The target is a TIM-barrel domain-containing protein from Bradyrhizobium.

Target sequence: MKTTVICKLATHLTAAVDRAHLKIYAPSLRGLPEGAMLVMATLPVIDWNDRLLQDLRRLDRQTSIHIYAALVMIDPFACWEDFADLLKDAGISGVVNFPPASIIERPMAGMPVNTGLELELRRMEWFASLGFKILFAATEDCEITTVERRFGSHLEGIVYSPEQALALRICDEMEMVSLDQQGSSIPRFSLLHSTASKRPVRGK

Starting minibinder sequence: GVIDYDEVLSELVIYIDDDGNVYVENERRVVFIGTKDDVLREIVEELRRRGIDPDSEEIQENMPYIFQWKVLWRYKLYLYERS

Structure prediction before any mutation:
Amino acid sequence: MKTTVICKLATHLTAAVDRAHLKIYAPSLRGLPEGAMLVMATLPVIDWNDRLLQDLRRLDRQTSIHIYAALVMIDPFACWEDFADLLKDAGISGVVNFPPASIIERPMAGMPVNTGLELELRRMEWFASLGFKILFAATEDCEITTVERRFGSHLEGIVYSPEQALALRICDEMEMVSLDQQGSSIPRFSLLHSTASKRPVRGK
Amino acid sequence: GVIDYDEVLSELVIYIDDDGNVYVENERRVVFIGTKDDVLREIVEELRRRGIDPDSEEIQENMPYIFQWKVLWRYKLYLYERS
């Protein structure tokens, strides 16, 4: 018998008993305009990190599950020390690069500046150095090997978010597809074909 | 609004003309973003709103990246408004 690790993407955190082993907390997805989820998440109609920051200031301390806050890791306007402090105060011990830099910052011809992909990796390493656990959102298969090597024991899972997943619509809570680990020591999940979660018994 | 996925993800070129006008070019069109001075003013205002010193050495060294971020922000807004 095989125990399947369950990962959910949620826009709210509740006190209810939850089957999820890993939960991505993405409050910035609330109230997005109608459209493809990740495209809408990267448009300037919301400030992803600022909305998370405001939510964290109001959030009751979490004590019972592995929660990964979804951050745009390449945001040049984020005060990262403030985020780390607020996450710890909220009892949130994980972070995830969601939406990932590969969706936000496409390579551009004629651009002499550093890519956001390395900035993203260095920011994630900075969070790991503070004791945070890491989920990594990857858009391509080739990123996964590099991420596993780069983060080692800090990496708790990989969320595969291919371009086809950009068309997904988000509800309040979604369960991701669990993938075969293919010899890897960490669980892998896919946002592609994810479904609305069945609602657990709620306590509030 | 239907957002053209291919246009959002297409390869881009950013350039500034002799008068300080900033453009983003994709495979289909050239989009006017604003003047360099307007973009820089918006960046400084946003940094100050967040309590970040825009004159700090760190910010000044990273300004090319921050500028690119803001230009792409305006470009994405243009695409959204057309959807």

All structures and binding outcomes here come from computation rather than measurement.

Q: Which is predicted to bind more tightly, the binder's K76L variant or the starting design?

A: The starting design, by far, so it remains the working design. K76, on binder helix 3, lies against target L43 and P44 and hydrogen bonds to the backbone of target I104. Leucine cannot make that bond, a plausible cause, although the variant has no reliable pose to inspect.

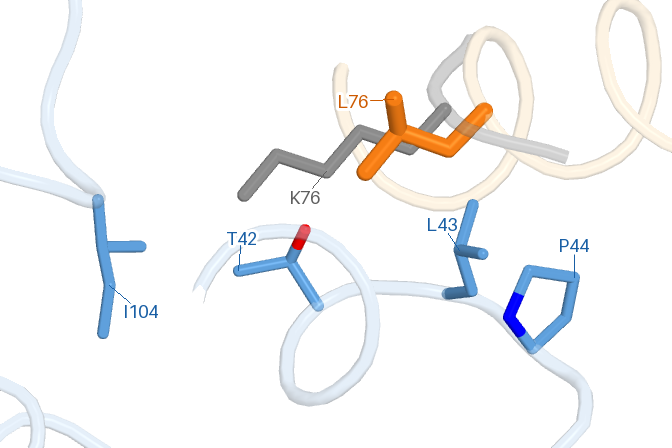
K76L, with the old side chain in gray, the new one in orange and target T42, L43, P44 and I104 in blue. Dashes in these pictures mark polar contacts in a single prediction; only those that persist from model to model count as bonds in the text.

Q: Does E46I reduce predicted binding?

A: No, binding holds in the model, and the mutation is not kept. Glutamate and isoleucine both rest against target F77 from binder helix 2, so a more hydrophobic side chain seems to add little here.

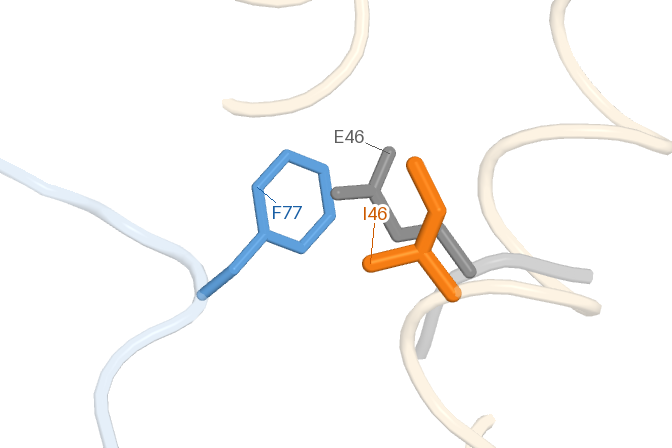
E46I beside target F77.

Q: How does E46V+R50Y alter the modelled interaction?

A: It is greatly diminished. Binder R50, on helix 2, forms a salt bridge with target D47, lies against target F77 and hydrogen bonds to its backbone. Tyrosine lacks the charge for that bridge, but with two mutations and no dependable pose, this round cannot assign blame.

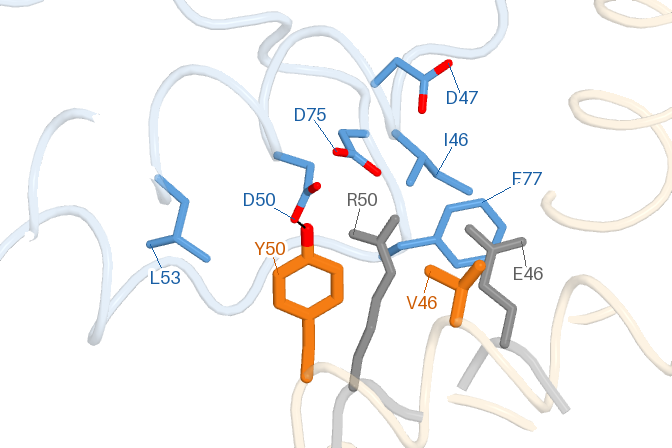
E46V+R50Y with target D47, D75 and F77.

Q: In short, what is the expected effect of L9F on binding?

A: Essentially none, so L9 stays. On binder helix 1, leucine touches target R106. Phenylalanine also reaches target V39 and L166 and adds a backbone hydrogen bond to R106. Losses elsewhere may offset this: binder V13 leaves target A109, and binder Y65 loses its hydrogen bond to target I74.

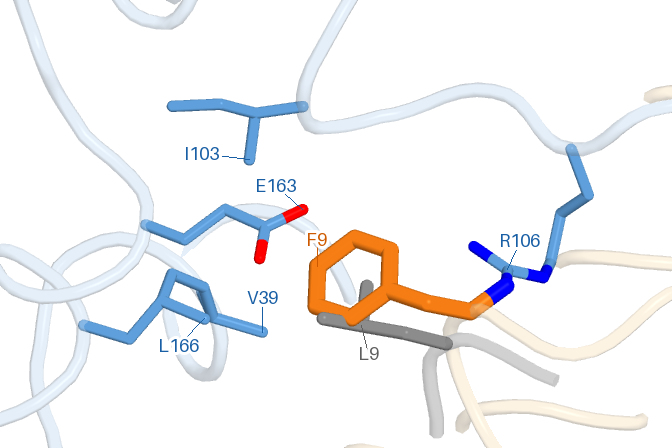
L9F with target V39, R106 and L166.

Q: Good or bad for predicted binding: L12V+W69Y?

A: Good, and both mutations enter the working design. On binder helix 3, tyrosine keeps tryptophan's contacts with the target loop from I74 to F77 but gives up target I104. At binder loop position 12, a backbone hydrogen bond to target A109 disappears, while neighboring E11 gains contact with target P107. These shifts do not readily explain the gain.

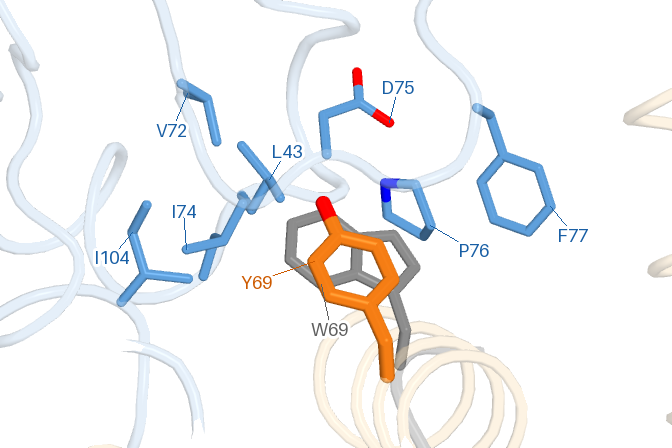
W69Y with target I74, D75, P76, F77 and I104.

Q: Between the Y5A variant and the working design, which is expected to bind more tightly?

A: The Y5A variant, which is carried forward. The tyrosine on binder helix 1 only grazes target G35, whereas alanine sits against target V39. Binder V12 and L72 also gain contact with target P107, and binder K76 gains a hydrogen bond to target T42. A small side chain may let the helix settle more snugly.

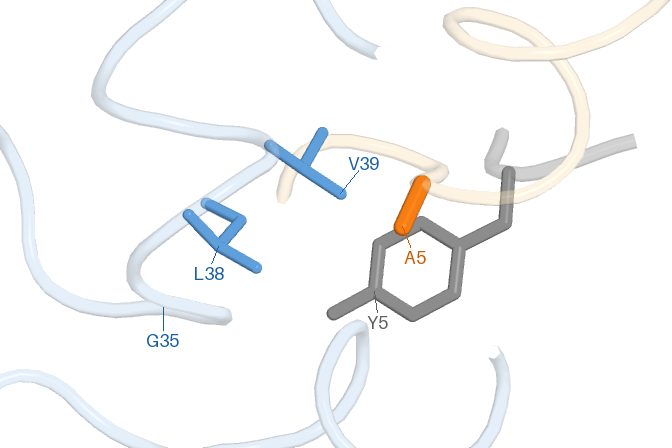
Y5A with target G35, L38 and V39.

Q: Does R50F weaken computed binding?

A: Yes, severely, and it is dropped. No trustworthy pose emerges, but phenylalanine can supply neither arginine's salt bridge to target D47 nor its hydrogen bond to target F77. This suggests that losing arginine could also account for the E46V+R50Y result.

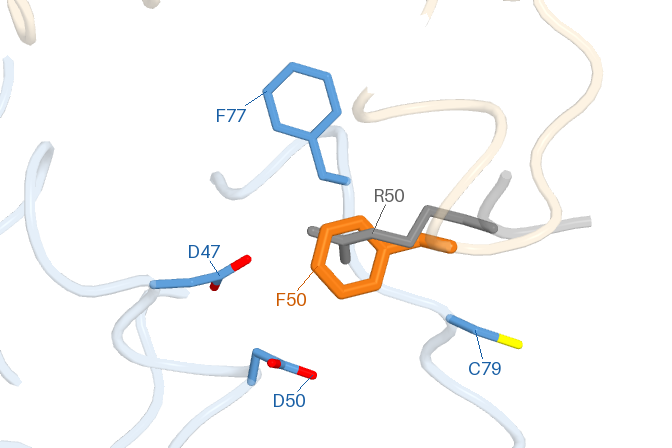
R50F with target D47, F77 and C79.

Q: What does I66V+Q68L do to the predicted interaction?

A: It leaves it about the same, and neither helix 3 mutation is kept. Valine preserves isoleucine's hydrophobic contacts with target P76 and F77. At binder position 68, leucine trades contact with target M108 and a hydrogen bond to the backbone of target V113 for packing against V113, possibly an even exchange.

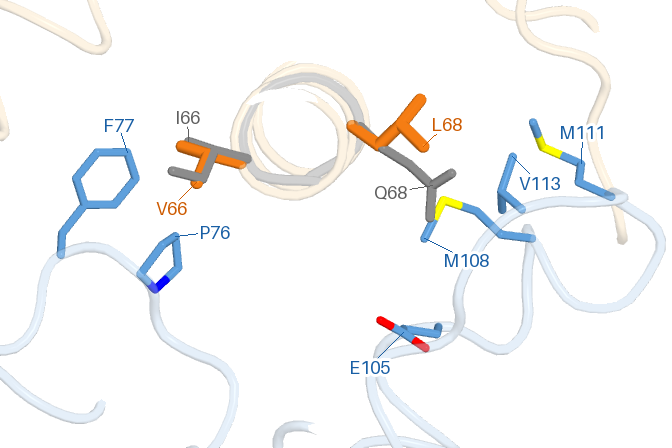
I66V+Q68L with target P76, F77, M108 and V113.

Q: Briefly, how is L9E expected to affect binding?

A: It is expected to diminish binding sharply. In the working design, L9 nestles against target V39, R106 and L166. Glutamate retains V39 and makes a backbone hydrogen bond to R106 but loses L166. Since phenylalanine is tolerated earlier, this patch appears to prefer a hydrophobic side chain to a charged one.

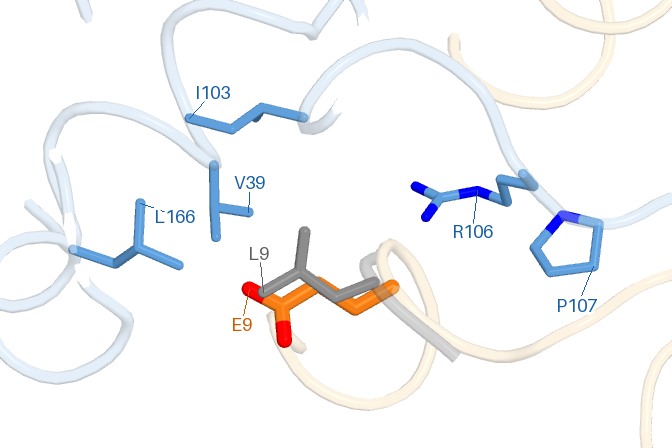
L9E with target V39, R106 and L166.

Q: Is Y65M good or bad for modelled binding?

A: Very bad. Y65, on binder helix 3, hydrogen bonds to target E105 and lies against E105, G116 and L119. Methionine touches target T115 and L119 but has no hydroxyl to offer E105, and binder I66 slips off target F77. Both the ring and its polar tip probably matter.

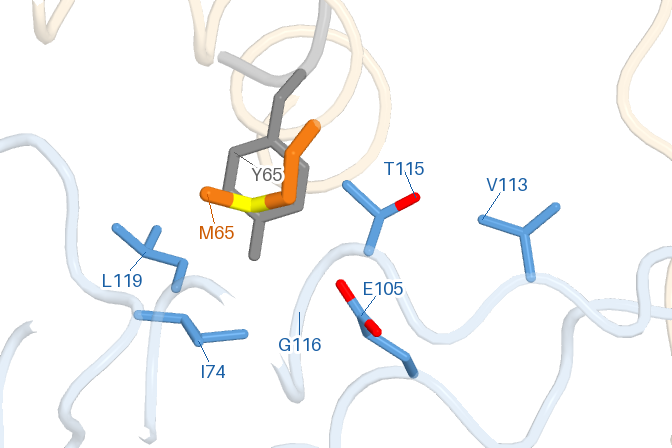
Y65M with target E105, T115, G116 and L119.

Q: Which has the tighter predicted binding, I14R+I66Q or the working design?

A: The working design, by a wide margin. On binder strand 1, arginine leans on target M108, which isoleucine only brushes. Glutamine at position 66 keeps target P76 but loses F77, and binder Y69 loses F77 too. Polarity beside that aromatic ring may be costly, though the two mutations are not tested separately.

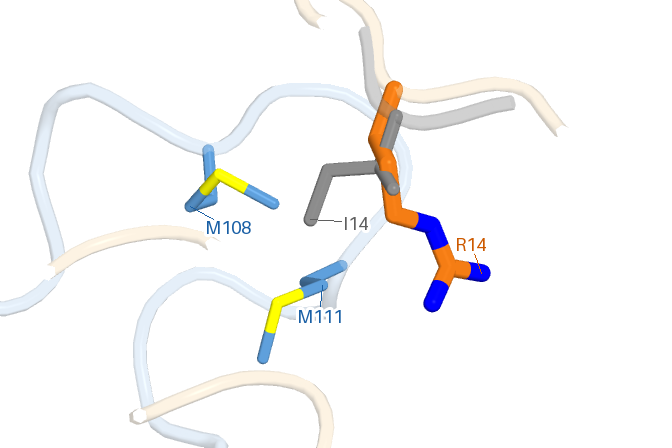
I14R with target M108 and M111.

Q: Does V12L+Y80H reduce binding in the model?

A: Yes, it does. Leucine in the binder loop keeps the backbone hydrogen bond to target P107 and adds contact with target M108. On helix 3, Y80 spans target P33 and V45, while histidine reaches only V45. The smaller ring may contribute, but this round also undoes part of the favorable L12V+W69Y pair.

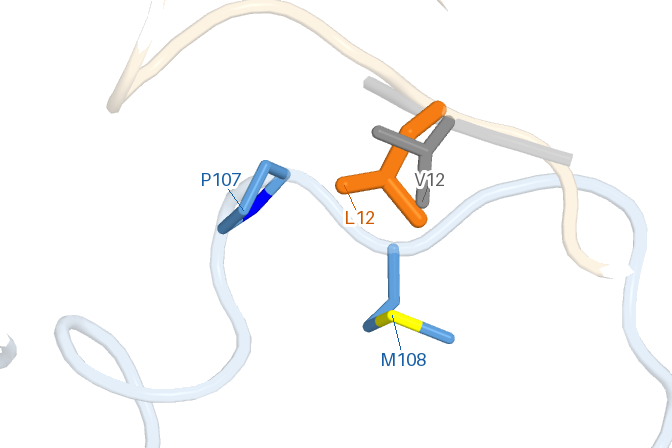
V12L with target P107 and M108.

Q: How does S10F+L72W change the computed interaction?

A: It is strongly diminished. Binder loop position 10 hardly meets the target with either side chain. On helix 3, L72 rests on target P107 and M108, while tryptophan meets R106 and M108. Binder V8, L9 and V12 all lose packing contacts, suggesting that added bulk from either mutation shifts the fit.

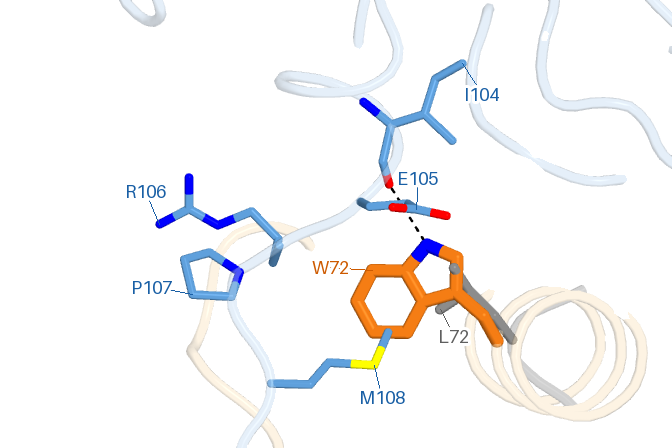
L72W with target R106, P107 and M108.

Q: What effect on binding is expected from R50K+W73Q?

A: Enhanced binding is expected, and both mutations join the working design. Lysine keeps the salt bridge with target D47 and the contact with target F77, though not arginine's hydrogen bond. On helix 3, glutamine touches target P44 as tryptophan does, and binder Y80 gains target L43. Positive charge appears to be what position 50 needs, but the source of the gain is unclear.

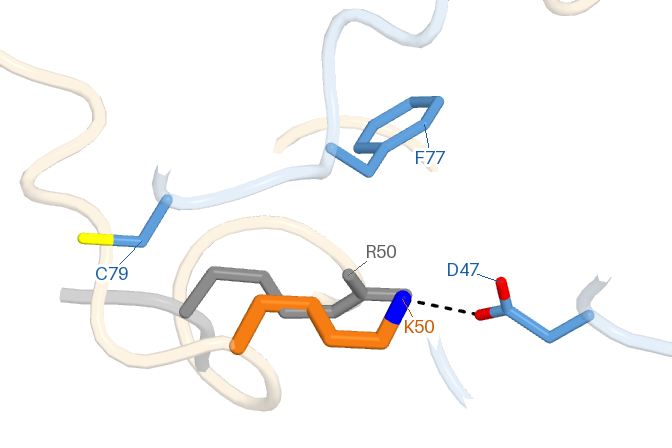
R50K with target D47, F77 and C79.

Q: Good or bad for predicted binding: I3W+V8M?

A: Bad. I3, in the binder's opening loop, lies against target M40 and L43, and V8 on helix 1 meets target V39. Their replacements merely skim target E34 and R106, and binder A5 and L9 lose V39 as well. One or both larger side chains may fit this surface poorly.

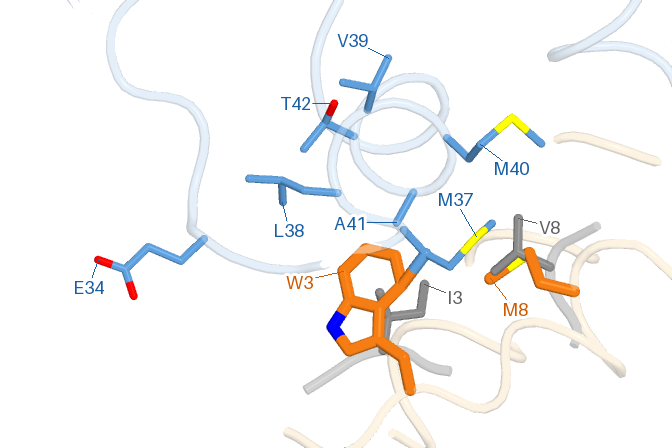
I3W+V8M with target E34, V39 and M40.

Q: Comparing E11G+Y69N with the working design, which is predicted to bind more tightly?

A: The working design, by far. Binder loop residue E11 touches target A109, and binder Y69 covers target I74 through F77. Asparagine is probably too small to replace that ring, and glycine may loosen the loop, but the variant cannot be placed reliably enough to check either idea.

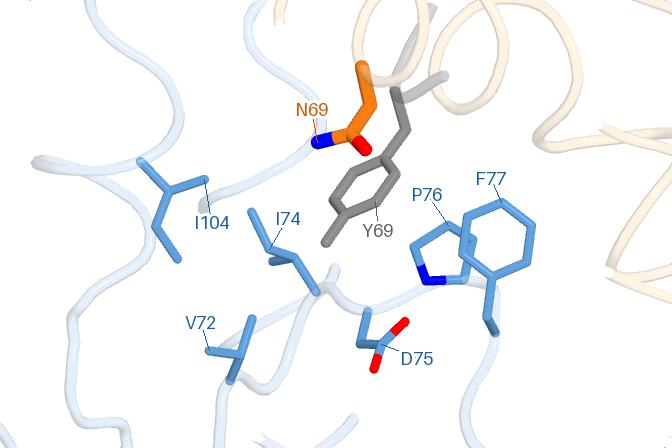
Y69N with target I74, D75, P76 and F77.

Q: Does A5M+K70R lower predicted binding?

A: Yes, it lowers it. Lysine and arginine at position 70 on helix 3 both touch target F77. Methionine adds target A36 and L166 to alanine's contact with V39, but binder L9 loses V39, and binder V12 and Y65 also lose packing. This fits a preference for a small residue at position 5, though K70R may share responsibility.

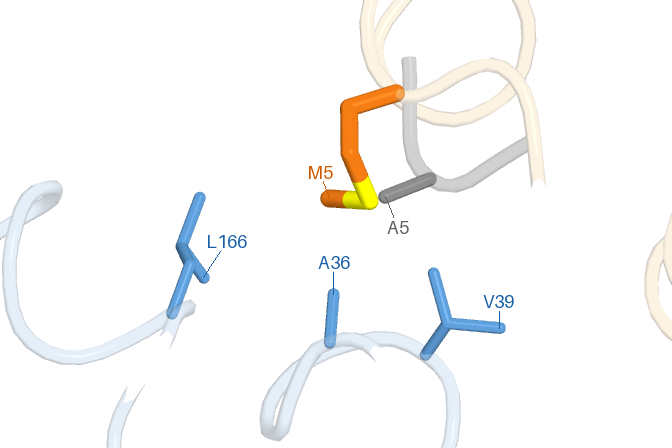
A5M with target A36, V39 and L166.

Q: How does I3R alter the modelled interaction?

A: It is diminished. Isoleucine lies against target M40 and L43, whereas arginine finds no stable contact. A charged side chain seems a poor match for these two hydrophobic residues.

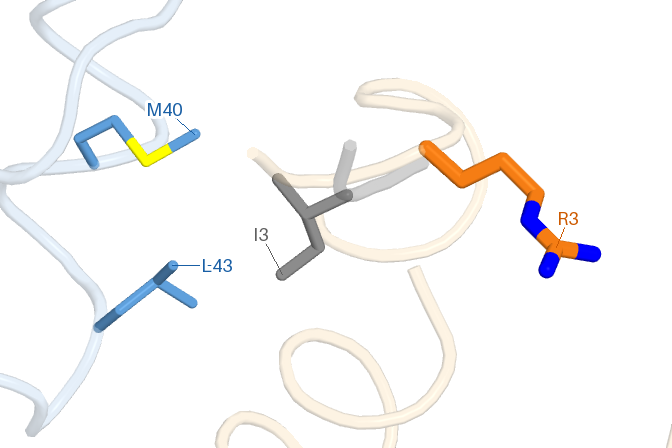
I3R with target M40 and L43.

The best design overall carries Y5A+L12V+R50K+W69Y+W73Q and is predicted to bind far better than the start.

Final sequence: GVIDADEVLSEVVIYIDDDGNVYVENERRVVFIGTKDDVLREIVEELRRKGIDPDSEEIQENMPYIFQYKVLQRYKLYLYERS

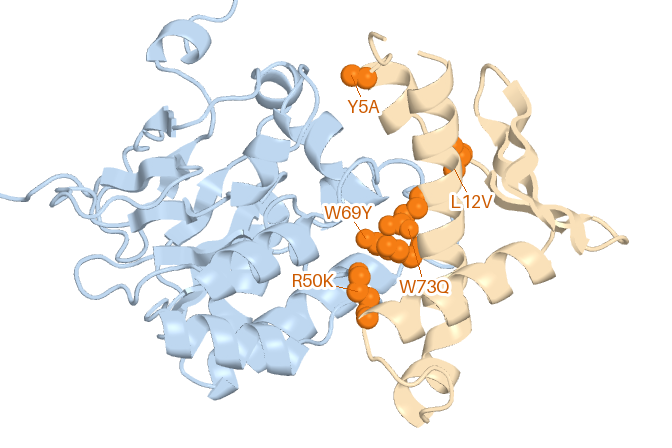
The final complex, with the target in pale blue, the binder in pale orange and the side chains that differ from the start as orange spheres.

The predictions favor a binder that surrounds target F77 with hydrophobic side chains, including binder I43, L47, I52 and I66, and lays a ring at position 69 along target I74 through F77. Beside this cluster, they favor a positive charge at binder position 50 to pair with target D47. On binder helix 3, Y65 and K76 combine packing with hydrogen bonds to target E105 and I104, respectively, and a hydrophobic replacement at either is very costly in the models.

Against target V39, M40, L43 and L166, the predictions favor isoleucine at binder position 3, a small residue at 5, and leucine or phenylalanine at 9. They disfavor charge at 3 or 9 and an uncharged ring at 50. Paired mutations also caution, less firmly, against extra bulk at binder positions 3, 8 and 72, a polar residue at 66, and side chains smaller than tyrosine at 69 and 80.